The target is a helix-turn-helix transcriptional regulator from Enterococcus. Its site is mostly helical, a stretch of aliphatic and aromatic side chains mixed with polar and charged ones.

Target sequence: MRYIHENYREHITLDTLADHLHLSRYHTSRLIKNTLGMTFSLYLMIYRIEVAKKELSTSDRSISEISVRAGFNDPNYFSKKFKKATTYTPKEYRKIYRGKATVIDSRLEL

Starting minibinder, 70 residues: SEDEEEEKRRIREMARNGEDPQEVFEAALRLAMKVKREAERAGLSEQEAYEEAPKVLGELLLDLLRIPSQ

A model of the two together, with the target as the first chain:
């Protein structure tokens, strides 16, 4: 699961995706815009917030560590965007949702 | 959905088998849009459905980008 990750942080960027596809940055972002109706920047923000939500609910990593692992350079910016996206600070989110995906979902078990 | 998980598996296998990266990426985009449309039909708000596509695509892109080049 961590082929390249052991040596480097994994970040999706327009440049790395374009290189992988053998396309220009322009054509790569156009494919995303034409198919999903959103800019690459917005796509990436939504995705990074989802990564952070999963890490907050399933791990004990610090908020600062989670922000870096999700691809943010600034924990304060991360917290601001996270609260805007979820209505909770990362700390509040963790308190509410810790363990819910694995232990409490009785609808799937019953 | 189970169809979604099966399609994710198929797309990952395409990448591992060395299929054209552009074709694999386009398959991932099509699945992401299918998930968005299914969410809309299930009654999610426009914003909620809009956010489903990035989740699916991001998951698949990490796998695509981790495929060894050598």
């Amino acid at each position: 699961m961590r082929y390249i990750h052991e040596n480097y942080r994994e970040h999706i960027t327009l440049d790395t995706l374009a290189d992988h596809l053998h396309l220009s940055r322009y054509h790569t972002s156009r494919l995303i815009k034409n198919t999903l109706g959103m800019t690459f920047s917005l796509y990436l923000m939504i995705y990074r917030i989802e990564v952070a939500k999963k890490e907050l609910s399933t791990s004990d990593r610090s908020i600062s560590e989670i922000s870096v692992r999700a691809g943010f350079n600034d924990p304060n910016y991360f917290s601001k965007k996270f609260k805007k996206a979820t209505t909770y600070t990362p700390k509040e989110y963790r308190k509410i949702y810790r363990g819910k995906a694995t232990v409490i979902d009785s609808r799937l078990e019953l | 959905s189970e169809d979604e998980e099966e399609e994710k598996r198929r797309i990952r296998e395409m990448a591992r088998n060395g299929e054209d990266p552009q074709e694999v990426f386009e398959a991932a985009l099509r699945l992401a849009m299918k998930v968005k449309r299914e969410a809309e039909r299930a009654g999610l708000s426009e914003q909620e459905a809009y956010e489903e596509a990035p989740k699916v695509l991001g998951e698949l892109l990490l796998d695509l980008l981790r495929i060894p080049s050598q």

At the start, binder helix 2 lies against target Leu21, Leu31 and Leu36, while helix 3 runs past target Met38, Glu50, Tyr43 and Ile12. Every structure and every shift in binding described here is computed, with nothing measured at the bench.

## Round 1

Changes: alanine 15 to isoleucine, glutamate 51 to serine and proline 54 to alanine. Predicted binding against the starting design: far better.

In helix 3, Ser51 hydrogen-bonds to target Glu50, replacing an acid that rests on target Ile46 and may repel Glu50. Ala54 keeps the proline's contacts with target Tyr43 and Ile46, trades Met38 for Tyr47, and probably suits the helix better. Position 15 has no lasting target contact either way. The credit cannot be divided, and all three changes enter the incumbent, the best design so far.

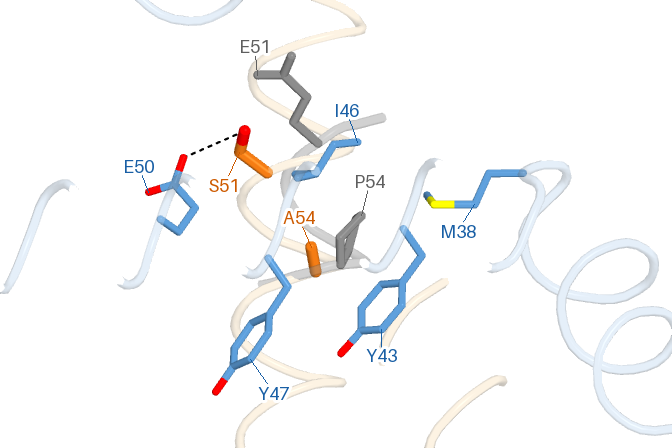
Proline 54 to alanine and glutamate 51 to serine, with old side chains gray, new ones orange, and target residues including Tyr43, Tyr47 and Glu50 blue. Only one of the repeated predictions is pictured each time, with dashes for its possible hydrogen bonds; the text goes by what most predictions agree on, which may be fewer bonds.

## Round 2

The changes are glutamine 22 to alanine, alanine 54 to proline, leucine 61 to alanine and leucine 64 to phenylalanine. According to the prediction, this variant binds far worse than the incumbent.

It cannot be placed reliably, so its contacts are unknown. The incumbent's Leu61 sits against target Ile12, Leu17 and Tyr43, and shortening it may leave a cavity, though any of the changes could contribute.

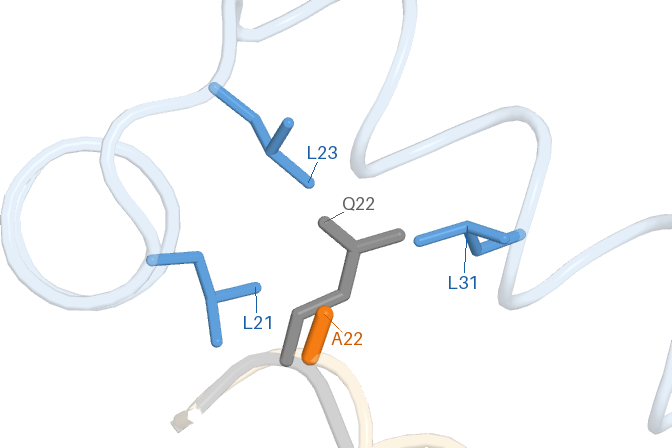
Glutamine 22 to alanine, overlaid on the earlier pose beside target Leu21, Leu23 and Leu31.

## Round 3

Isoleucine 11 goes to valine, methionine 33 to lysine, glutamate 52 to glycine and lysine 55 to tyrosine. Predicted affinity: improved.

Where Lys55 meets only target Glu50, Tyr55 also covers Tyr47, Val51 and Ile104, a plausible source of the gain. Lys33 rests on target Thr35 in place of Leu36, Gly52 grazes target Ile104 and Arg107, and position 11 stays off the interface. The binder also shifts, and its Glu59 gains a salt bridge to target Arg9 and a hydrogen bond to Tyr47. All four changes carry forward.

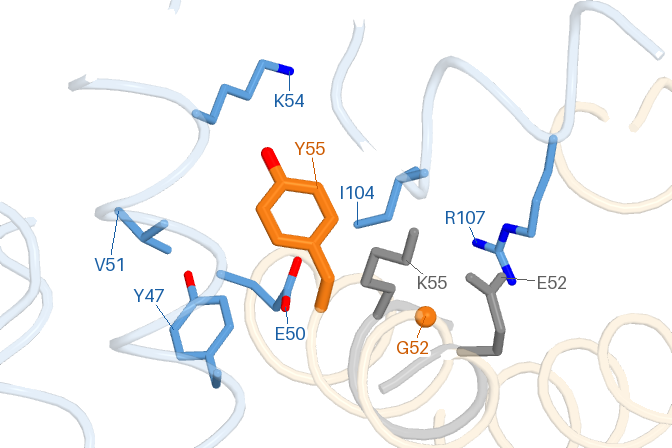
Lysine 55 to tyrosine and glutamate 52 to glycine, with target Tyr47, Glu50, Val51, Ile104 and Arg107.

## Round 4

With leucine 29 to glutamine, the modelled binder underperforms the incumbent by a wide margin.

Leu29, in helix 2, nestles among target Leu31, Ile32, Thr35 and Leu36. Glutamine hydrogen-bonds to Thr35 and the Leu31 backbone but keeps its packing only with Thr35. The new bonds apparently cannot repay the lost hydrophobic burial, and leucine stays.

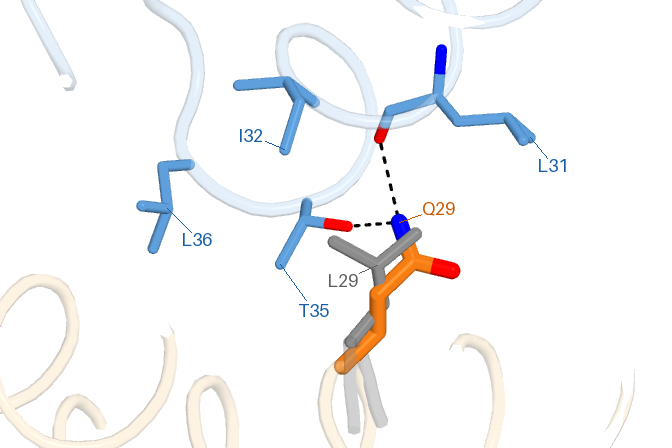
Leucine 29 to glutamine among target Leu31, Ile32, Thr35 and Leu36.

## Round 5

For tyrosine 50 to asparagine, we'd expect binding to be stronger than the incumbent's.

Both side chains lean on target Met38 from helix 3, so the local contacts do not explain the gain. Elsewhere, binder Lys36 picks up a hydrogen bond to the backbone of target Leu36, perhaps because removing the ring lets the helices settle. Asn50 joins the incumbent.

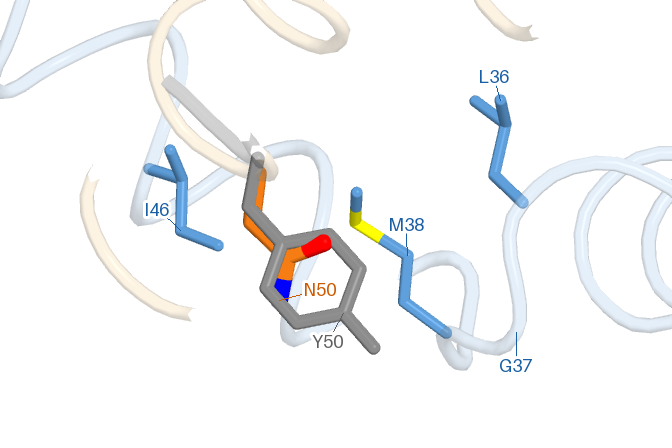
Tyrosine 50 to asparagine near target Leu36, Gly37, Met38 and Ile46.

## Round 6

For glutamate 59 to tyrosine, leucine 62 to isoleucine, leucine 64 to tyrosine and arginine 66 to alanine, the model expects binding to fall sharply.

Tyr59 reaches target His5 and Leu110 but gives up the glutamate's bonds to Arg9 and Tyr47. Position 64 loses its backbone hydrogen bond to target His20, and positions 62 and 66 both leave target Tyr8. The lost polar links may outweigh the new packing. The incumbent stands.

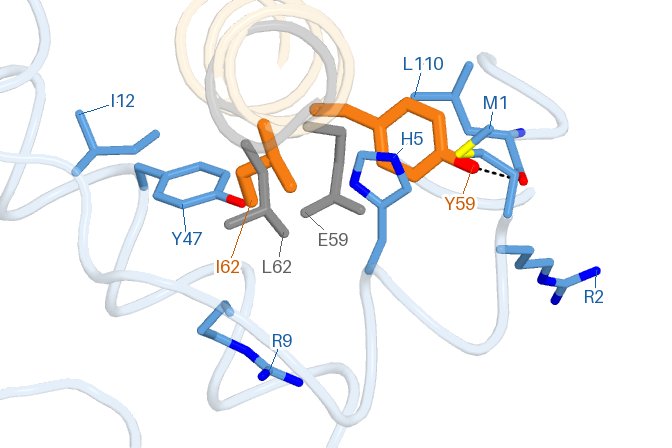
Leucine 62 to isoleucine and glutamate 59 to tyrosine, with target His5, Arg9, Ile12, Tyr47 and Leu110.

## Round 7

Change: alanine 54 to methionine. Predicted binding against the incumbent: worse.

Methionine keeps target Tyr43 and Ile46 and extends to Leu36 and Met38, but leaves Tyr47. Farther off, binder Gln22 loses its hold on target Leu21. A long side chain here probably nudges the binder out of place, so alanine remains.

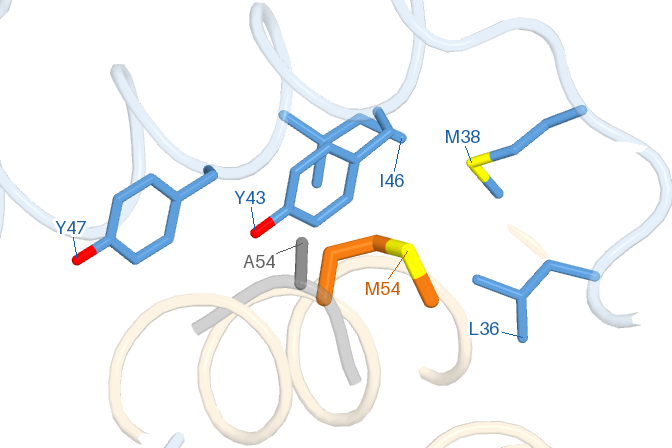
Alanine 54 to methionine among target Leu36, Met38, Tyr43, Ile46 and Tyr47.

## Round 8

The changes are glutamate 4 to phenylalanine, leucine 29 to phenylalanine and lysine 33 to arginine. The prediction has this variant binding worse than the incumbent.

In helix 1, position 4 exchanges a salt bridge with target Arg107 for contact with Leu110. Phe29 loses target Leu31, and Arg33 only brushes target Thr35. A flat ring may fit this patch less well than leucine, but its effect is not isolated. Nothing is kept.

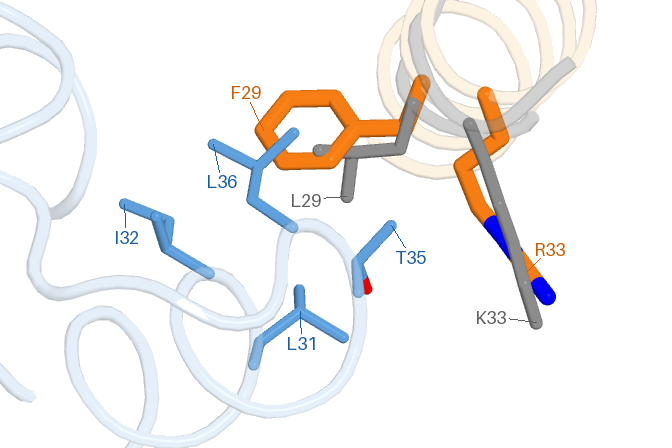
Leucine 29 to phenylalanine and lysine 33 to arginine, facing target Leu31, Ile32, Thr35 and Leu36.

## Round 9

Proline 21 goes to alanine, phenylalanine 25 to leucine and alanine 53 to glutamate. Predicted affinity: compromised.

Phe25 in helix 2 spans target Leu17, Leu21, Leu31 and Ile32, whereas leucine reaches only Leu21 and Leu31. Position 21 slides from target His20 to Leu21, and Glu53 brings a charge against target Leu36. Either thinner packing or that charge could be responsible. The incumbent is unchanged.

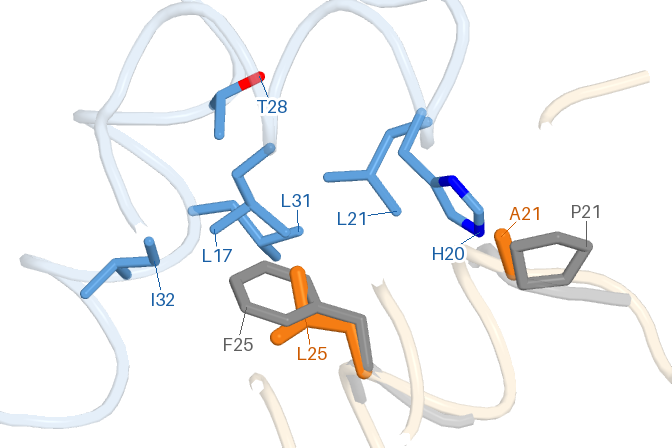
Phenylalanine 25 to leucine and proline 21 to alanine, with target Leu17, His20, Leu21, Leu31 and Ile32.

## Round 10

With tyrosine 55 to phenylalanine, the modelled binder performs about like the incumbent.

The ring still lies on target Tyr47 and Glu50, though it no longer reaches Val51 or Ile104. This suggests that the hydroxyl and those outer contacts add little. Tyrosine is retained.

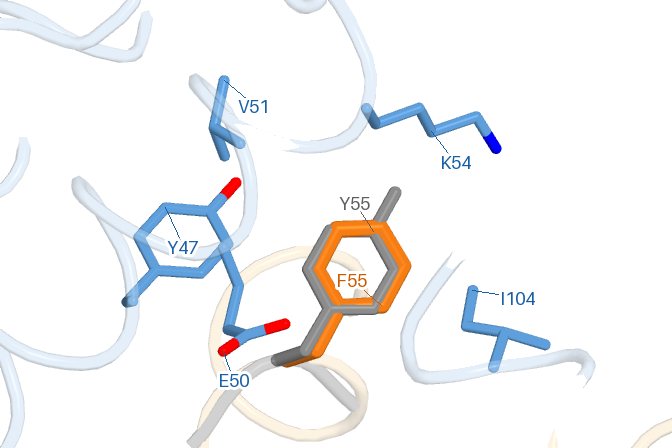
Tyrosine 55 to phenylalanine beside target Tyr47, Glu50, Val51 and Ile104.

## Round 11

For asparagine 50 to methionine, we'd expect binding roughly on par with the incumbent's.

Methionine keeps target Met38 and adds Leu42 and Ile46, while the links from binder Glu4 to target Arg107 and from binder Lys36 to target Leu36 disappear. Gains and losses may cancel. Asn50 stays.

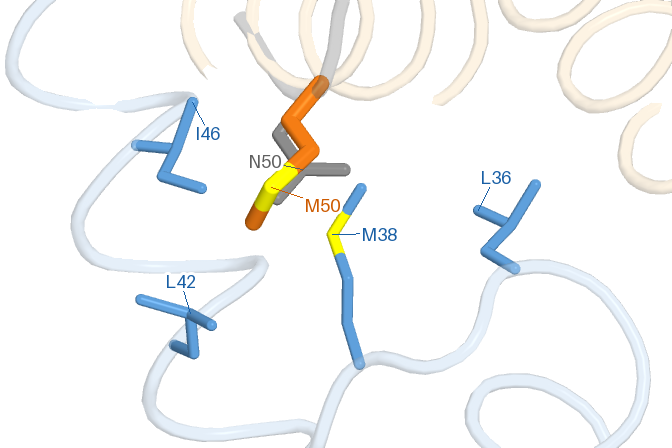
Asparagine 50 to methionine near target Leu36, Met38, Leu42 and Ile46.

## Round 12

For glutamine 22 to phenylalanine, lysine 36 to tryptophan, asparagine 50 to tryptophan and leucine 57 to isoleucine, the model expects a steep drop in binding.

Binder Gln22 and Lys36 hydrogen-bond to the target backbone at Leu21 and Leu36, respectively. Both bonds vanish, as Phe22 turns to target Leu31 and Trp36 finds no stable partner. Trp50 and Ile57 keep their predecessors' contacts. The missing bonds and added bulk are plausible causes, and the set is dropped.

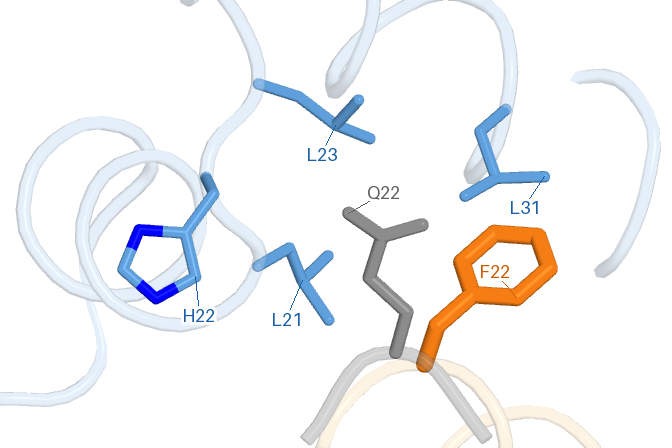
Glutamine 22 to phenylalanine beside target Leu21, His22, Leu23 and Leu31.

## Round 13

Changes: lysine 36 to leucine, serine 51 to threonine, glutamate 59 to leucine and leucine 65 to phenylalanine. Predicted binding against the incumbent: far worse.

The new leucines cannot reproduce the side-chain bonds to target Leu36, Arg9 and Tyr47, and Thr51 touches target Glu50 without the serine's hydrogen bond. Phe65 adds target Thr16 to its neighbours, apparently too little to offset the polar losses. None of these carries forward.

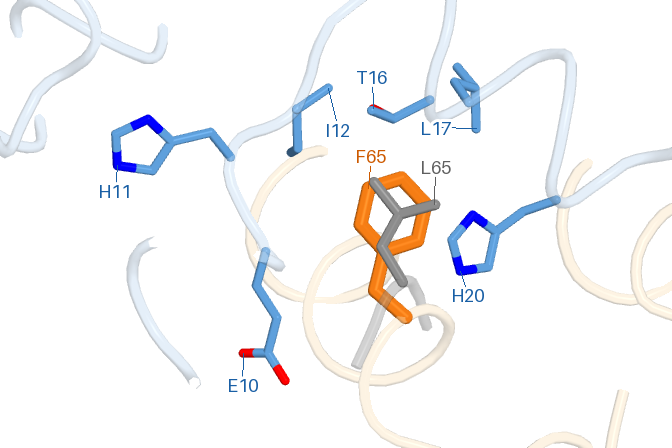
Leucine 65 to phenylalanine among target Ile12, Thr16, Leu17 and His20.

## Round 14

The changes are lysine 36 to phenylalanine, serine 51 to asparagine, leucine 57 to isoleucine and arginine 66 to phenylalanine. By the prediction, the variant binds less well than the incumbent.

Asn51 preserves the hydrogen bond to target Glu50, but Phe36 loses the lysine's bond to the target backbone. Ile57 only skims target Tyr43, and position 66 moves from target Tyr8 to His11. The losses at 36 and 57 may explain the decline. The incumbent remains.

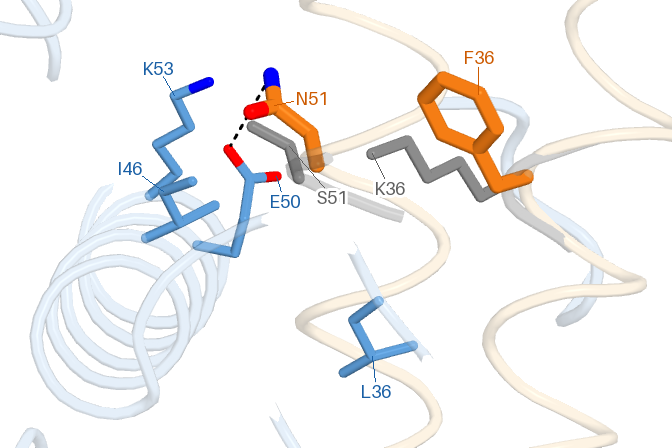
Serine 51 to asparagine and lysine 36 to phenylalanine, with target Leu36, Ile46, Glu50 and Lys53.

## Round 15

Glutamine 22 goes to methionine, alanine 54 to glycine, leucine 61 to lysine and arginine 66 to lysine. Predicted affinity: severely compromised.

No trustworthy arrangement of the complex emerges, so the reasons are conjecture. Lys61 would put a charge against target Leu17 and Tyr43, while Gly54 would remove a packed methyl group and could loosen helix 3. The variant is set aside.

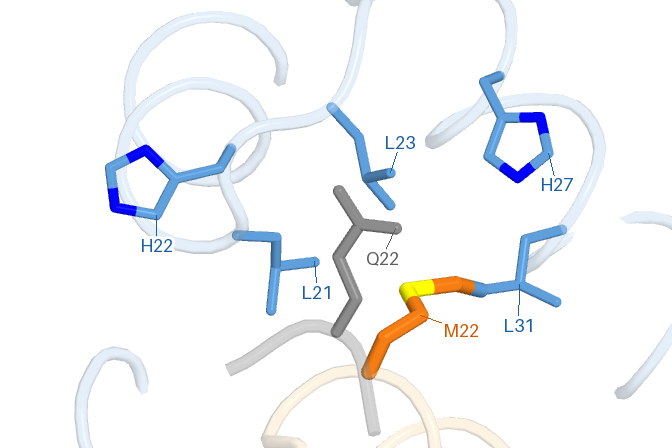
Glutamine 22 to methionine, superimposed on the earlier pose near target Leu21, Leu23 and Leu31.

## Round 16

With tyrosine 55 to proline, leucine 65 to isoleucine and arginine 66 to glycine, the modelled binder underperforms the incumbent.

Pro55 retains only target Glu50, Gly66 lets go of target Tyr8, and Ile65 keeps the leucine's partners. Binder Glu59 also loses its bonds to target Arg9 and Tyr47, possibly because proline distorts the helix a turn away. These changes are not adopted.

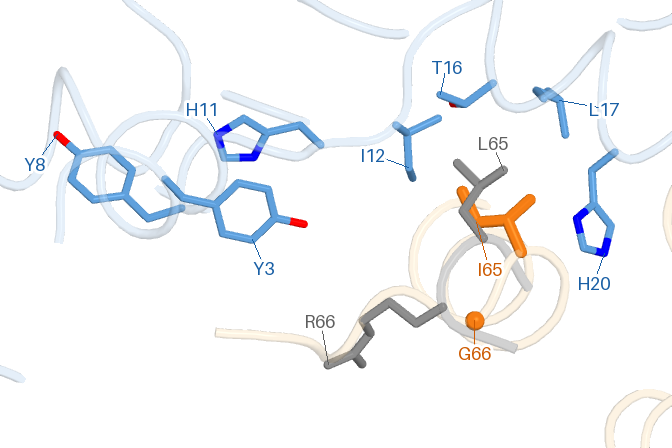
Leucine 65 to isoleucine and arginine 66 to glycine, with target Tyr8, Ile12, Leu17 and His20.

## The resulting design

The best design comes from round 5, combines the changes of rounds 1, 3 and 5, and is predicted to bind far better than the start.

Final sequence: SEDEEEEKRRVREMIRNGEDPQEVFEAALRLAKKVKREAERAGLSEQEANSGAAYVLGELLLDLLRIPSQ

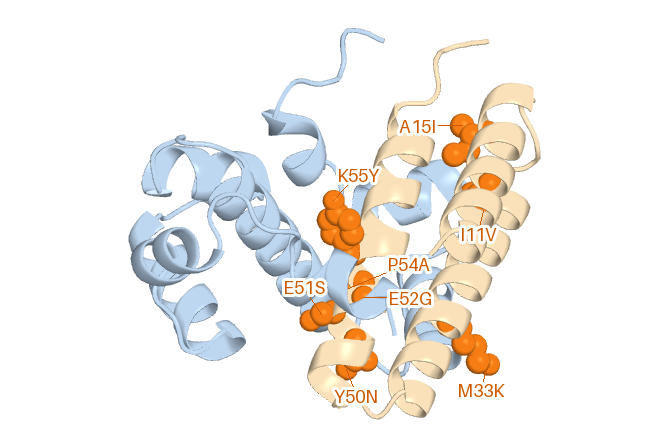
The whole final complex, with the target pale blue, the binder pale orange and side chains that differ from the start as orange spheres.

The predictions favor a hydrophobic face built from two binder helices. On helix 2, Phe25 and Leu29 cover the target patch around Leu31 and Ile32. On helix 3, Ala54 fits against target Tyr43, Ile46 and Tyr47, and leucines 57, 61, 62 and 65 continue toward target Ile12 and His20. Single changes support leucine over glutamine at 29, alanine over methionine at 54, either tyrosine or phenylalanine at 55, and asparagine or methionine over tyrosine at 50.

Around that face, they favor polar side chains with specific partners: binder Gln22 and Lys36 for the target backbone, Ser51 for target Glu50, and Glu59 for target Arg9 and Tyr47. That evidence comes from grouped changes and is less certain. With the same caution, the predictions argue against making those polar positions hydrophobic, shrinking Phe25, shrinking or charging Leu61, or placing proline at 54 or 55.